Client: My target is a DUF5655 domain-containing protein from Sphingobacteriaceae: MKDRVIKNDWRTFDMPELCEVAKMNRALSKEEYQLLVCGFKPRDMDDRWFLYVQNDWVFLHRSWTGHCIFKLKLEVSSDNVILTDIHINRDSDQYRSVNLEADKDEVNSILTSLLGLIRSSFC

My starting binder is a nanobody, numbered sequentially rather than by an antibody scheme: QVQLQESGGGLVQPGGSLRLSCAASGSFSDSYVAGWYRQAPGKQRELVAAINAFGFTMYADSVKGRFTISRDNAKNTVYLQMNSLKPEDTAVYYCTAYDDVLDEKYWGQGTQVTVSS

The two are predicted to dock like this:
């Protein structure tokens, strides 16, 4: 197995105080969770996300500004893995969206795409 | 909108050096990452190097140690210093920039680099 991605593998900035918190409630399979904890480092200028998992949180940073745009709370139990809460960057200098439901759809799309890429890399 | 103009390409002997420049018109903000891709005949376009506003850099393995990317924000210009050139570096080199906040990507027209005896 490849080494898991950690925060210091990339230049990042923490989620600003100006953020929105909402419920997400996306279930993950055990396979999806195992892939997610491997993380993802951008491979070129077209990969727009750096992802790592730390202390039951999933962090999504824009590759090139390093801003934390989304972070998601993991709740792991014997039966279930669920992304329960989403924190969304609302500093308009860092992230332009203001639409919660569009952001949730975007995160679901990002996660689906990144899980596919991580699976292909044999983590 | 940003327009990108490359310069500095040309013909060089193996082992030689070239410096590519990419000048940007318009606004070049802290949100931009800029860099170079190259494409040789019959090959897929590949990343060469990228640099963001904070000086973070990325290099293809094939050029690491030989090429250096830098930027001069006051001049809205990105440079690629290419040393120890090999025939395998022969390609059209494209400057590109990407605004990670606005989700906007820009390409130059390309400049030919030929490494040949």
């Amino acid at each position: 197995m490849k080494d898991r991605v950690i925060k210091n593998d990339w230049r990042t900035f923490d989620m600003p105080e100006l953020c929105e918190v909402a419920k997400m409630n996306r279930a993950l399979s055990k396979e999806e969770y195992q892939l997610l904890v491997c993380g993802f480092k951008p491979r070129d200028m077209d990969d727009r996300w750096f992802l790592y998992v730390q202390n039951d949180w999933v962090f999504l940073h824009r590759s090139w500004t390093g801003h934390c745009i989304f972070k998601l709370k993991l709740e792991v139990s014997s039966d279930n893995v669920i992304l329960t809460d989403i924190h969304i960057n609302r500093d308009s200098d860092q992230y332009r969206s203001v639409n919660l439901e569009a952001d949730k759809d975007e995160v679901n799309s990002i996660l689906t795409s990144l899980l596919g890429l991580i699976r292909s890399s044999f983590c | 909108q940003v327009q990108l103009q490359e310069s500095g390409g040309g013909l060089v002997q193996p082992g030689g050096s070239l410096r590519l420049s990419c000048a940007a018109s318009g606004s070049f903000s802290d949100s931009y990452v800029a860099g170079w891709y190259r494409q040789a005949p019959g090959k897929q376009r590949e990343l060469v190097a990228a640099i963001n506003a904070f000086g973070f850099t990325m290099y293809a393995d094939s050029v690491k140690g030989r090429f250096t990317i830098s930027r001069d924000n006051a001049k809205n210009t990105v440079y690629l210093q290419m040393n120890s050139l090999k025939p395998e570096d022969t390609a059209v080199y494209y400057c590109t920039a990407y605004d990670d906040v606005l989700d906007e990507k820009y390409w130059g027209q390309g400049t030919q680099v030929t490494v040949s005896s």

Where does it sit?

Consultant: Mostly on target loops. The binder's CDR1, CDR2 and framework gather around the target's Met45 and Trp64, and CDR2 also reaches Trp10, Arg11 and Phe13. CDR3 meets a charged area that includes the target's Asp46, Arg48 and Arg62. All structures and binding outcomes here are computed predictions, not laboratory measurements.

Client: Does a binder with Asp100 to Gln and Val101 to Pro retain, exceed or fall short of the starting binding?

Consultant: It is predicted to fall far short. The original Asp100 hydrogen-bonds to the target backbone at Trp64 and Thr65, while Val101 rests against the target's Gln94 and Arg96. The mutant cannot be placed reliably. Losing the charge or constraining the loop with proline could be responsible. The starting design stays.

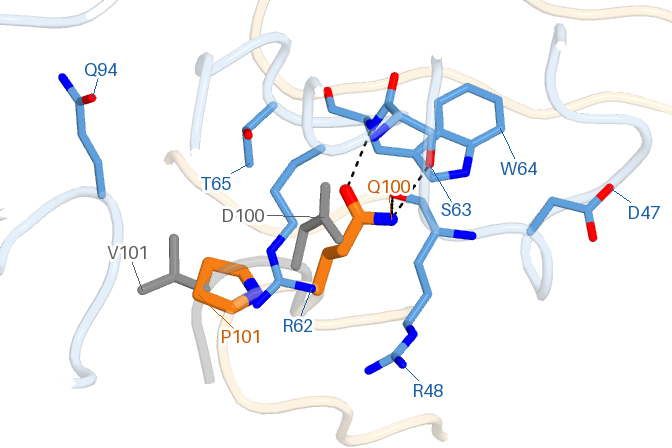
Asp100 to Gln and Val101 to Pro near target Arg62, Trp64 and Thr65, with old side chains gray, new ones orange and target residues blue. Here and below, any dashes link polar atoms that lie close in one sampled model; the discussion ignores those that don't recur across predictions.

Client: In what direction, if any, would Phe54 to Tyr with Met58 to Ile move binding?

Consultant: Upward, by prediction, making this the best design so far. Binder position 54 keeps the target's Arg11 and Phe13 but leaves Thr65. Ile58 keeps the target's Asp44 and Trp64, without methionine's reach to Trp10 and Arg43. Elsewhere, the target's Arg62 gains a hydrogen bond from binder Tyr98 and a salt bridge from Asp100. These may help, but neither substitution can be credited alone.

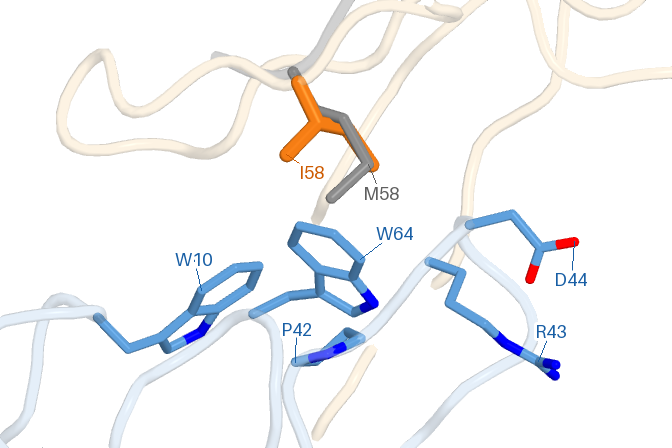
Met58 to Ile beside target Trp10, Arg43, Asp44 and Trp64.

Client: Could Tyr54 to Trp with Asp103 to Leu give a tighter hold?

Consultant: No, the modelled hold stays similar, so neither is kept. The larger ring adds contact with the target's Thr65. Leu103 lies against the target's Arg48 but cannot form aspartate's salt bridge, and both recent bonds to Arg62 disappear. Extra packing may offset the polar losses.

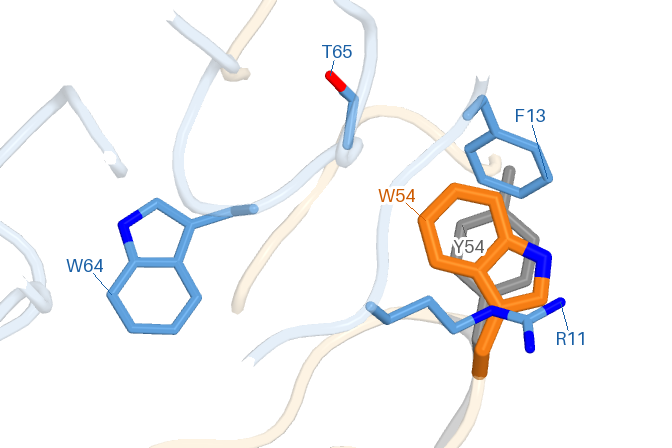
Tyr54 to Trp beside target Arg11, Phe13 and Thr65.

Client: Assume Tyr98 to Phe and Asp103 to Asn are introduced. Is binding predicted to drop?

Consultant: No, it's predicted to rise, and both are carried forward. Lacking the hydroxyl, Phe98 loses the hydrogen bond to the target's Arg62 but touches Arg48 as well as Trp64. Asn103 gives up its salt bridge while staying against Arg48, and binder Asp100 switches its own bridge from Arg62 to Arg48. That arginine may be better paired this way.

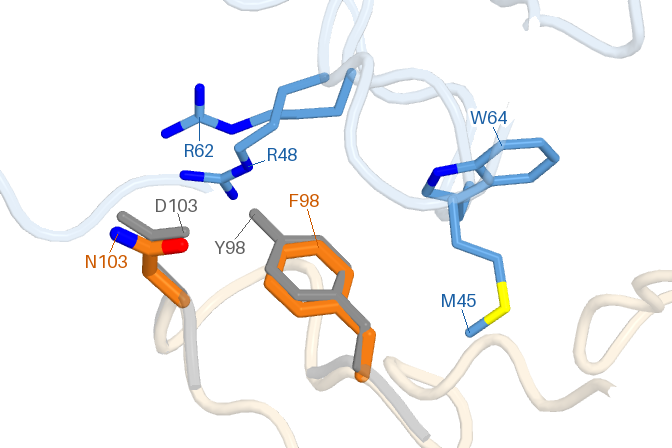
Tyr98 to Phe and Asp103 to Asn near target Arg48, Arg62 and Trp64.

Client: Is this binder improved by Tyr54 to Phe with Asn103 to His?

Consultant: It appears not; predicted binding worsens greatly. Position 54 leaves the target's Phe13 and only grazes Arg11. His103 adds a hydrogen bond to the target's Arg48, but binder Phe98 loses Arg48 and Trp64, and Asp100 loses its bond to the Trp64 backbone. The new bond seems poor compensation for a disturbed CDR3.

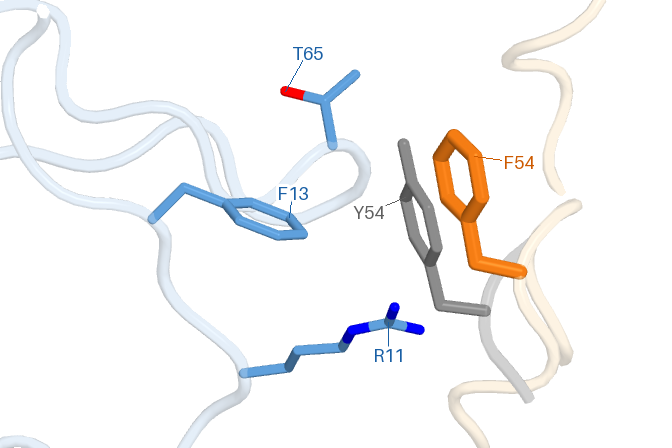
Tyr54 to Phe beside target Arg11, Phe13 and Thr65.

Client: Which way do Ser31 to Asn and Val33 to Pro shift affinity?

Consultant: Downward; predicted affinity drops sharply. Position 31 loses its faint touch on the target's Thr65. Val33 spans the target's Met45 and Trp64, whereas proline reaches only Trp64. Binder Asn52 and Asp100 also lose their bonds to the Trp64 backbone, suggesting that the surrounding loops shift.

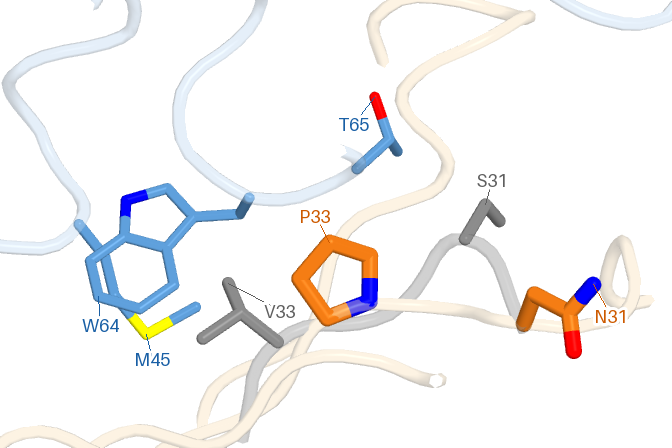
Val33 to Pro and Ser31 to Asn near target Met45, Trp64 and Thr65.

Client: Does Val33 to His with Asn103 to Gly match, exceed or fall short of the best design so far?

Consultant: It falls far short in the prediction, with no dependable binding arrangement. Histidine may be too bulky and polar for valine's place against the target's Met45 and Trp64, while glycine removes the side chain that meets Arg48. Either could matter.

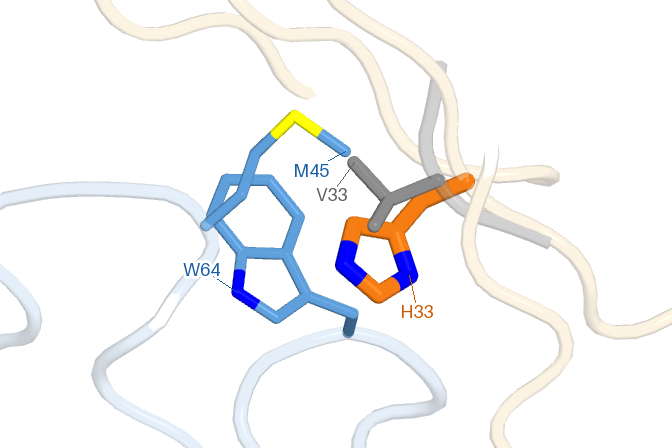
Val33 to His beside target Met45 and Trp64.

Client: Where, if anywhere, would Ala50 to Trp with Ile58 to Gly move binding?

Consultant: Downward, as modelled. Ala50 touches only the target's Met45, and tryptophan adds Trp10 and Trp64. However, glycine gives up isoleucine's contacts with the target's Trp10, Asp44 and Trp64, and binder Asn52 loses its bond to the Trp64 backbone. Bulk at one position apparently cannot replace the fit at another.

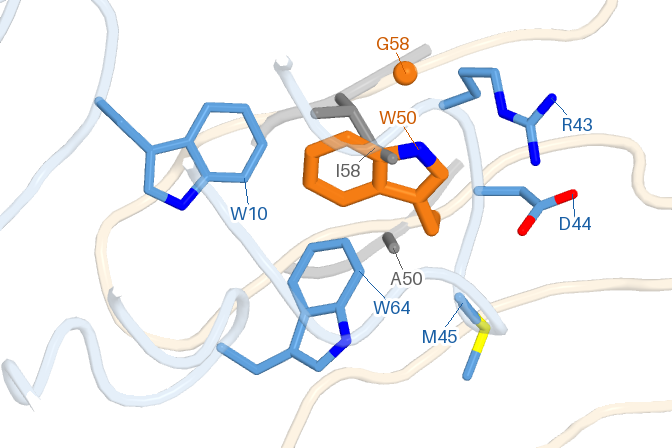
Ala50 to Trp and Ile58 to Gly near target Trp10, Asp44, Met45 and Trp64.

Client: Could Asn52 to Arg with Asn103 to Arg tighten the hold?

Consultant: No, a much looser hold is predicted, and the mutant has no trustworthy placement. Before the change, Asn52 bonds to the target's Trp64 backbone and Asn103 lies against its Arg48. Long, positive side chains might crowd the first spot and be repelled at the second.

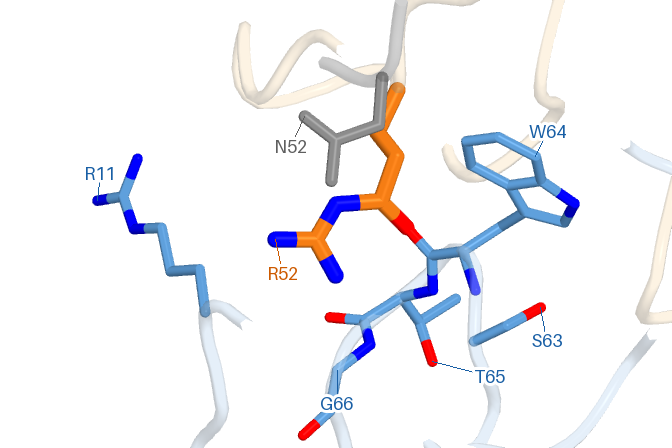
Asn52 to Arg near target Arg11, Trp64 and Thr65.

Client: Suppose we take Ala50 to Ile and Asp100 to Thr. Is binding predicted to drop?

Consultant: Yes, it's predicted to drop steeply, leaving the new contacts uncertain. Isoleucine adds branched bulk where alanine meets the target's Met45. Threonine cannot reproduce aspartate's salt bridge to the target's Arg48 and may miss the Trp64 and Thr65 backbone too.

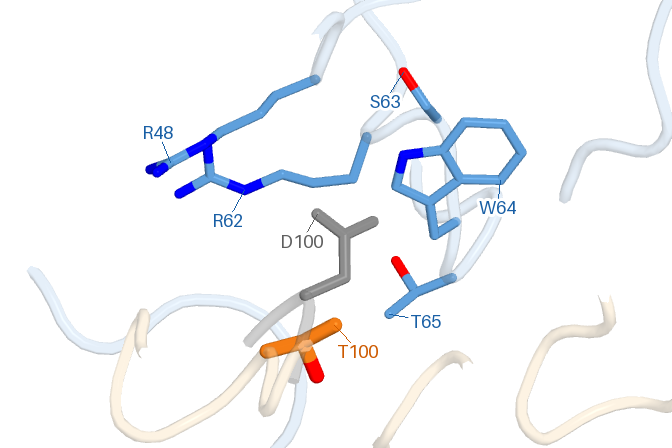
Asp100 to Thr among target Arg48, Arg62, Trp64 and Thr65.

Client: Is the binder improved by Ser31 to Asn with Asp100 to Glu?

Consultant: It appears not; predicted binding hardly changes, so neither is adopted. Position 31 still just brushes the target's Thr65. Glu100 preserves the bridge to the target's Arg48 and the backbone bonds at Trp64 and Thr65, adding one at Ser63, though binder Phe98 and Asn103 lose some packing. This suggests a longer side chain is tolerated if the carboxylate remains.

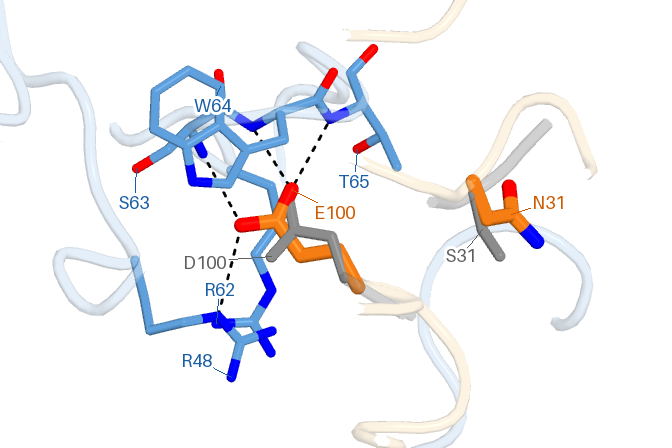
Asp100 to Glu and Ser31 to Asn near target Arg48, Ser63, Trp64 and Thr65.

Client: Does the mutant with Val33 to Thr and Phe98 to Leu retain, exceed or fall short of the current binding?

Consultant: It is expected to fall short. Leu98 keeps phenylalanine's target partners, Arg48 and Trp64. Thr33, valine-sized but polar, bonds to the target's Trp64 backbone and leaves Met45. Binder Asp100 also gains bonds to the target's Arg62 while losing Thr65, a rearrangement that may contribute.

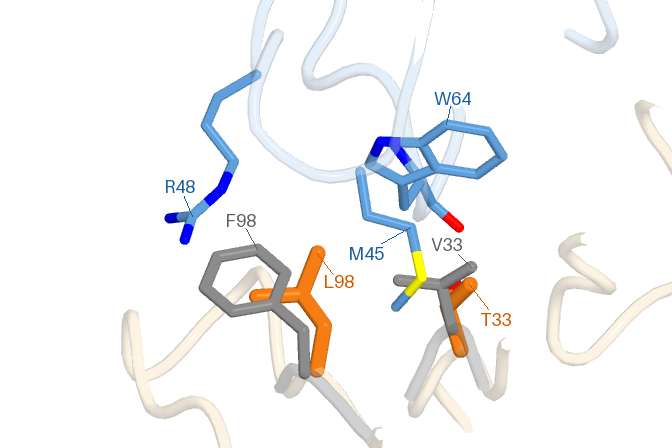
Phe98 to Leu and Val33 to Thr near target Met45, Arg48 and Trp64.

Client: In what direction would Ile58 to Phe with Thr96 to Gly move binding, if at all?

Consultant: Far downward in the prediction, and no convincing complex emerges. A rigid ring may not fit isoleucine's place among the target's Trp10, Asp44 and Trp64. Glycine removes the side chain touching the target's Met45 and could loosen the base of CDR3.

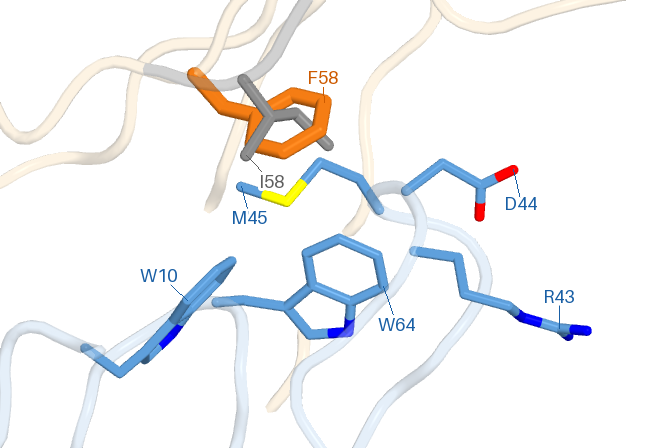
Ile58 to Phe among target Trp10, Asp44 and Trp64.

Client: Could Phe56 to Gln with Phe98 to Leu give a tighter hold?

Consultant: Yes, a tighter hold is predicted, and this becomes the best design so far. Gln56 keeps the target's Trp10 and leaves Arg11, which binder Tyr54 picks up. Leu98 moves from the target's Arg48 and Trp64 to Met45, a natural hydrophobic partner. Binder Tyr37 transfers its hydrogen bond from the Met45 backbone to the target's Asp44. Since the mutant pairing Leu98 with Thr33 fares worse, the accompanying substitution evidently matters.

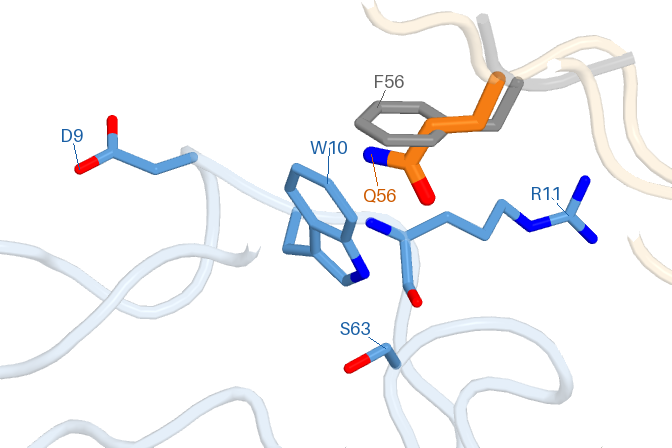
Phe56 to Gln beside target Trp10 and Arg11.

Client: Assume Val33 to Ala and Ala34 to Leu are introduced. Is binding predicted to drop?

Consultant: No, it's predicted to stay level, and neither is kept. Ala33 holds the target's Trp64 but loses Met45, which position 34 only skims before and after. Binder Asp100 loses the target's Thr65. New contacts from binder Tyr37, Leu47 and Ala50 may compensate.

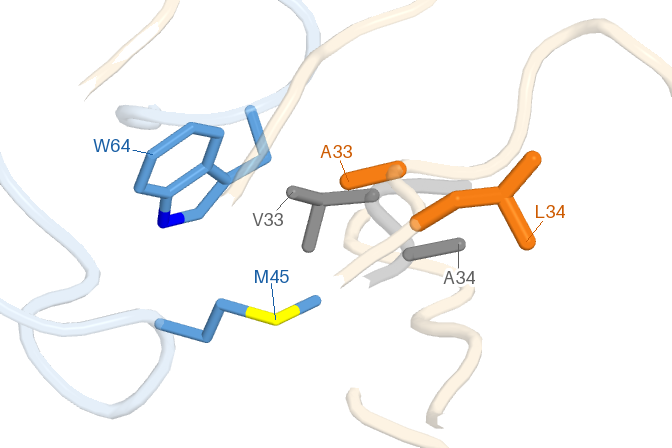
Val33 to Ala and Ala34 to Leu near target Met45 and Trp64.

Client: Is the binder improved by Val33 to Ala with Asn103 to Glu?

Consultant: It appears not; computed binding worsens. Ala33 again loses the target's Met45, and position 103 leaves Arg48 for a salt bridge with the target's Arg62. Binder Asn52 and Asp100 both lose hydrogen bonds. Ala33 is tolerated in the previous mutant, which casts suspicion on Glu103, although Leu34 is absent here.

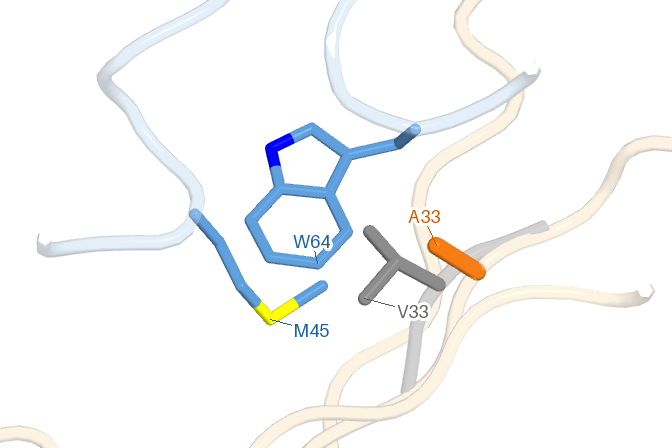
Val33 to Ala beside target Met45 and Trp64.

Client: Predict the direction in which Asp100 to Arg with Leu102 to Thr shifts affinity.

Consultant: Downward; affinity is expected to drop greatly. Arg100 merely rests on the target's Trp64, without aspartate's backbone bonds or bridge to Arg48. Thr102 loses leucine's contact with the target's Arg96. Reversing the charge beside two target arginines is a plausible cause, though it isn't isolated.

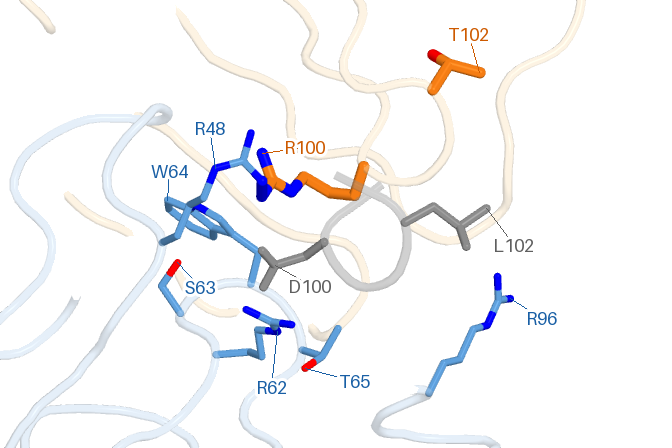
Asp100 to Arg and Leu102 to Thr near target Arg48, Arg62, Trp64 and Arg96.

Client: Which design comes out best overall?

Consultant: The one carrying Phe54 to Tyr, Phe56 to Gln, Met58 to Ile, Tyr98 to Leu and Asp103 to Asn. It is predicted to bind far better than the start, with a confidently modelled interface. Its sequence is: QVQLQESGGGLVQPGGSLRLSCAASGSFSDSYVAGWYRQAPGKQRELVAAINAYGQTIYADSVKGRFTISRDNAKNTVYLQMNSLKPEDTAVYYCTALDDVLNEKYWGQGTQVTVSS

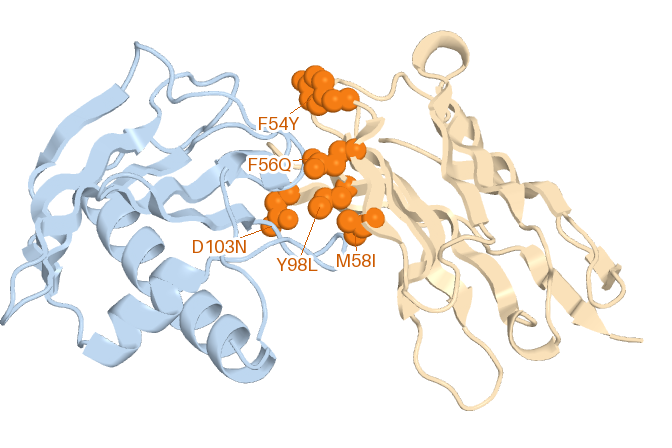
The final complex, with the target pale blue, the binder pale orange and side chains that differ from the start as orange spheres.

Client: So what does this target want from a binder?

Consultant: The predictions favor a carboxylate at binder position 100, Asp or Glu, pairing with the target's Arg48 and bonding to its Trp64 and Thr65 backbone. Binder Asn52 secures the same loop, while Tyr37 and Lys105 engage the target's Asp44 and Asp46.

Around the target's Met45 and Trp64, they favor modestly sized, mostly nonpolar binder residues: Val33, Ala50, Ile58, Thr96 and Leu98. Binder Tyr54 and Gln56 cover the target's Trp10, Arg11 and Phe13, and neutral Asn103 sits against Arg48.

Because the substitutions come in pairs, individual blame is tentative. Still, the predictions argue against removing the binder's negative charge at 100, placing proline or polar residues at 33, adding bulk at 50 or 58, putting arginine at 52 or 103, and cutting interface side chains back to glycine. Be wary of any new contact that costs the hydrogen bonds to the target's Trp64 backbone.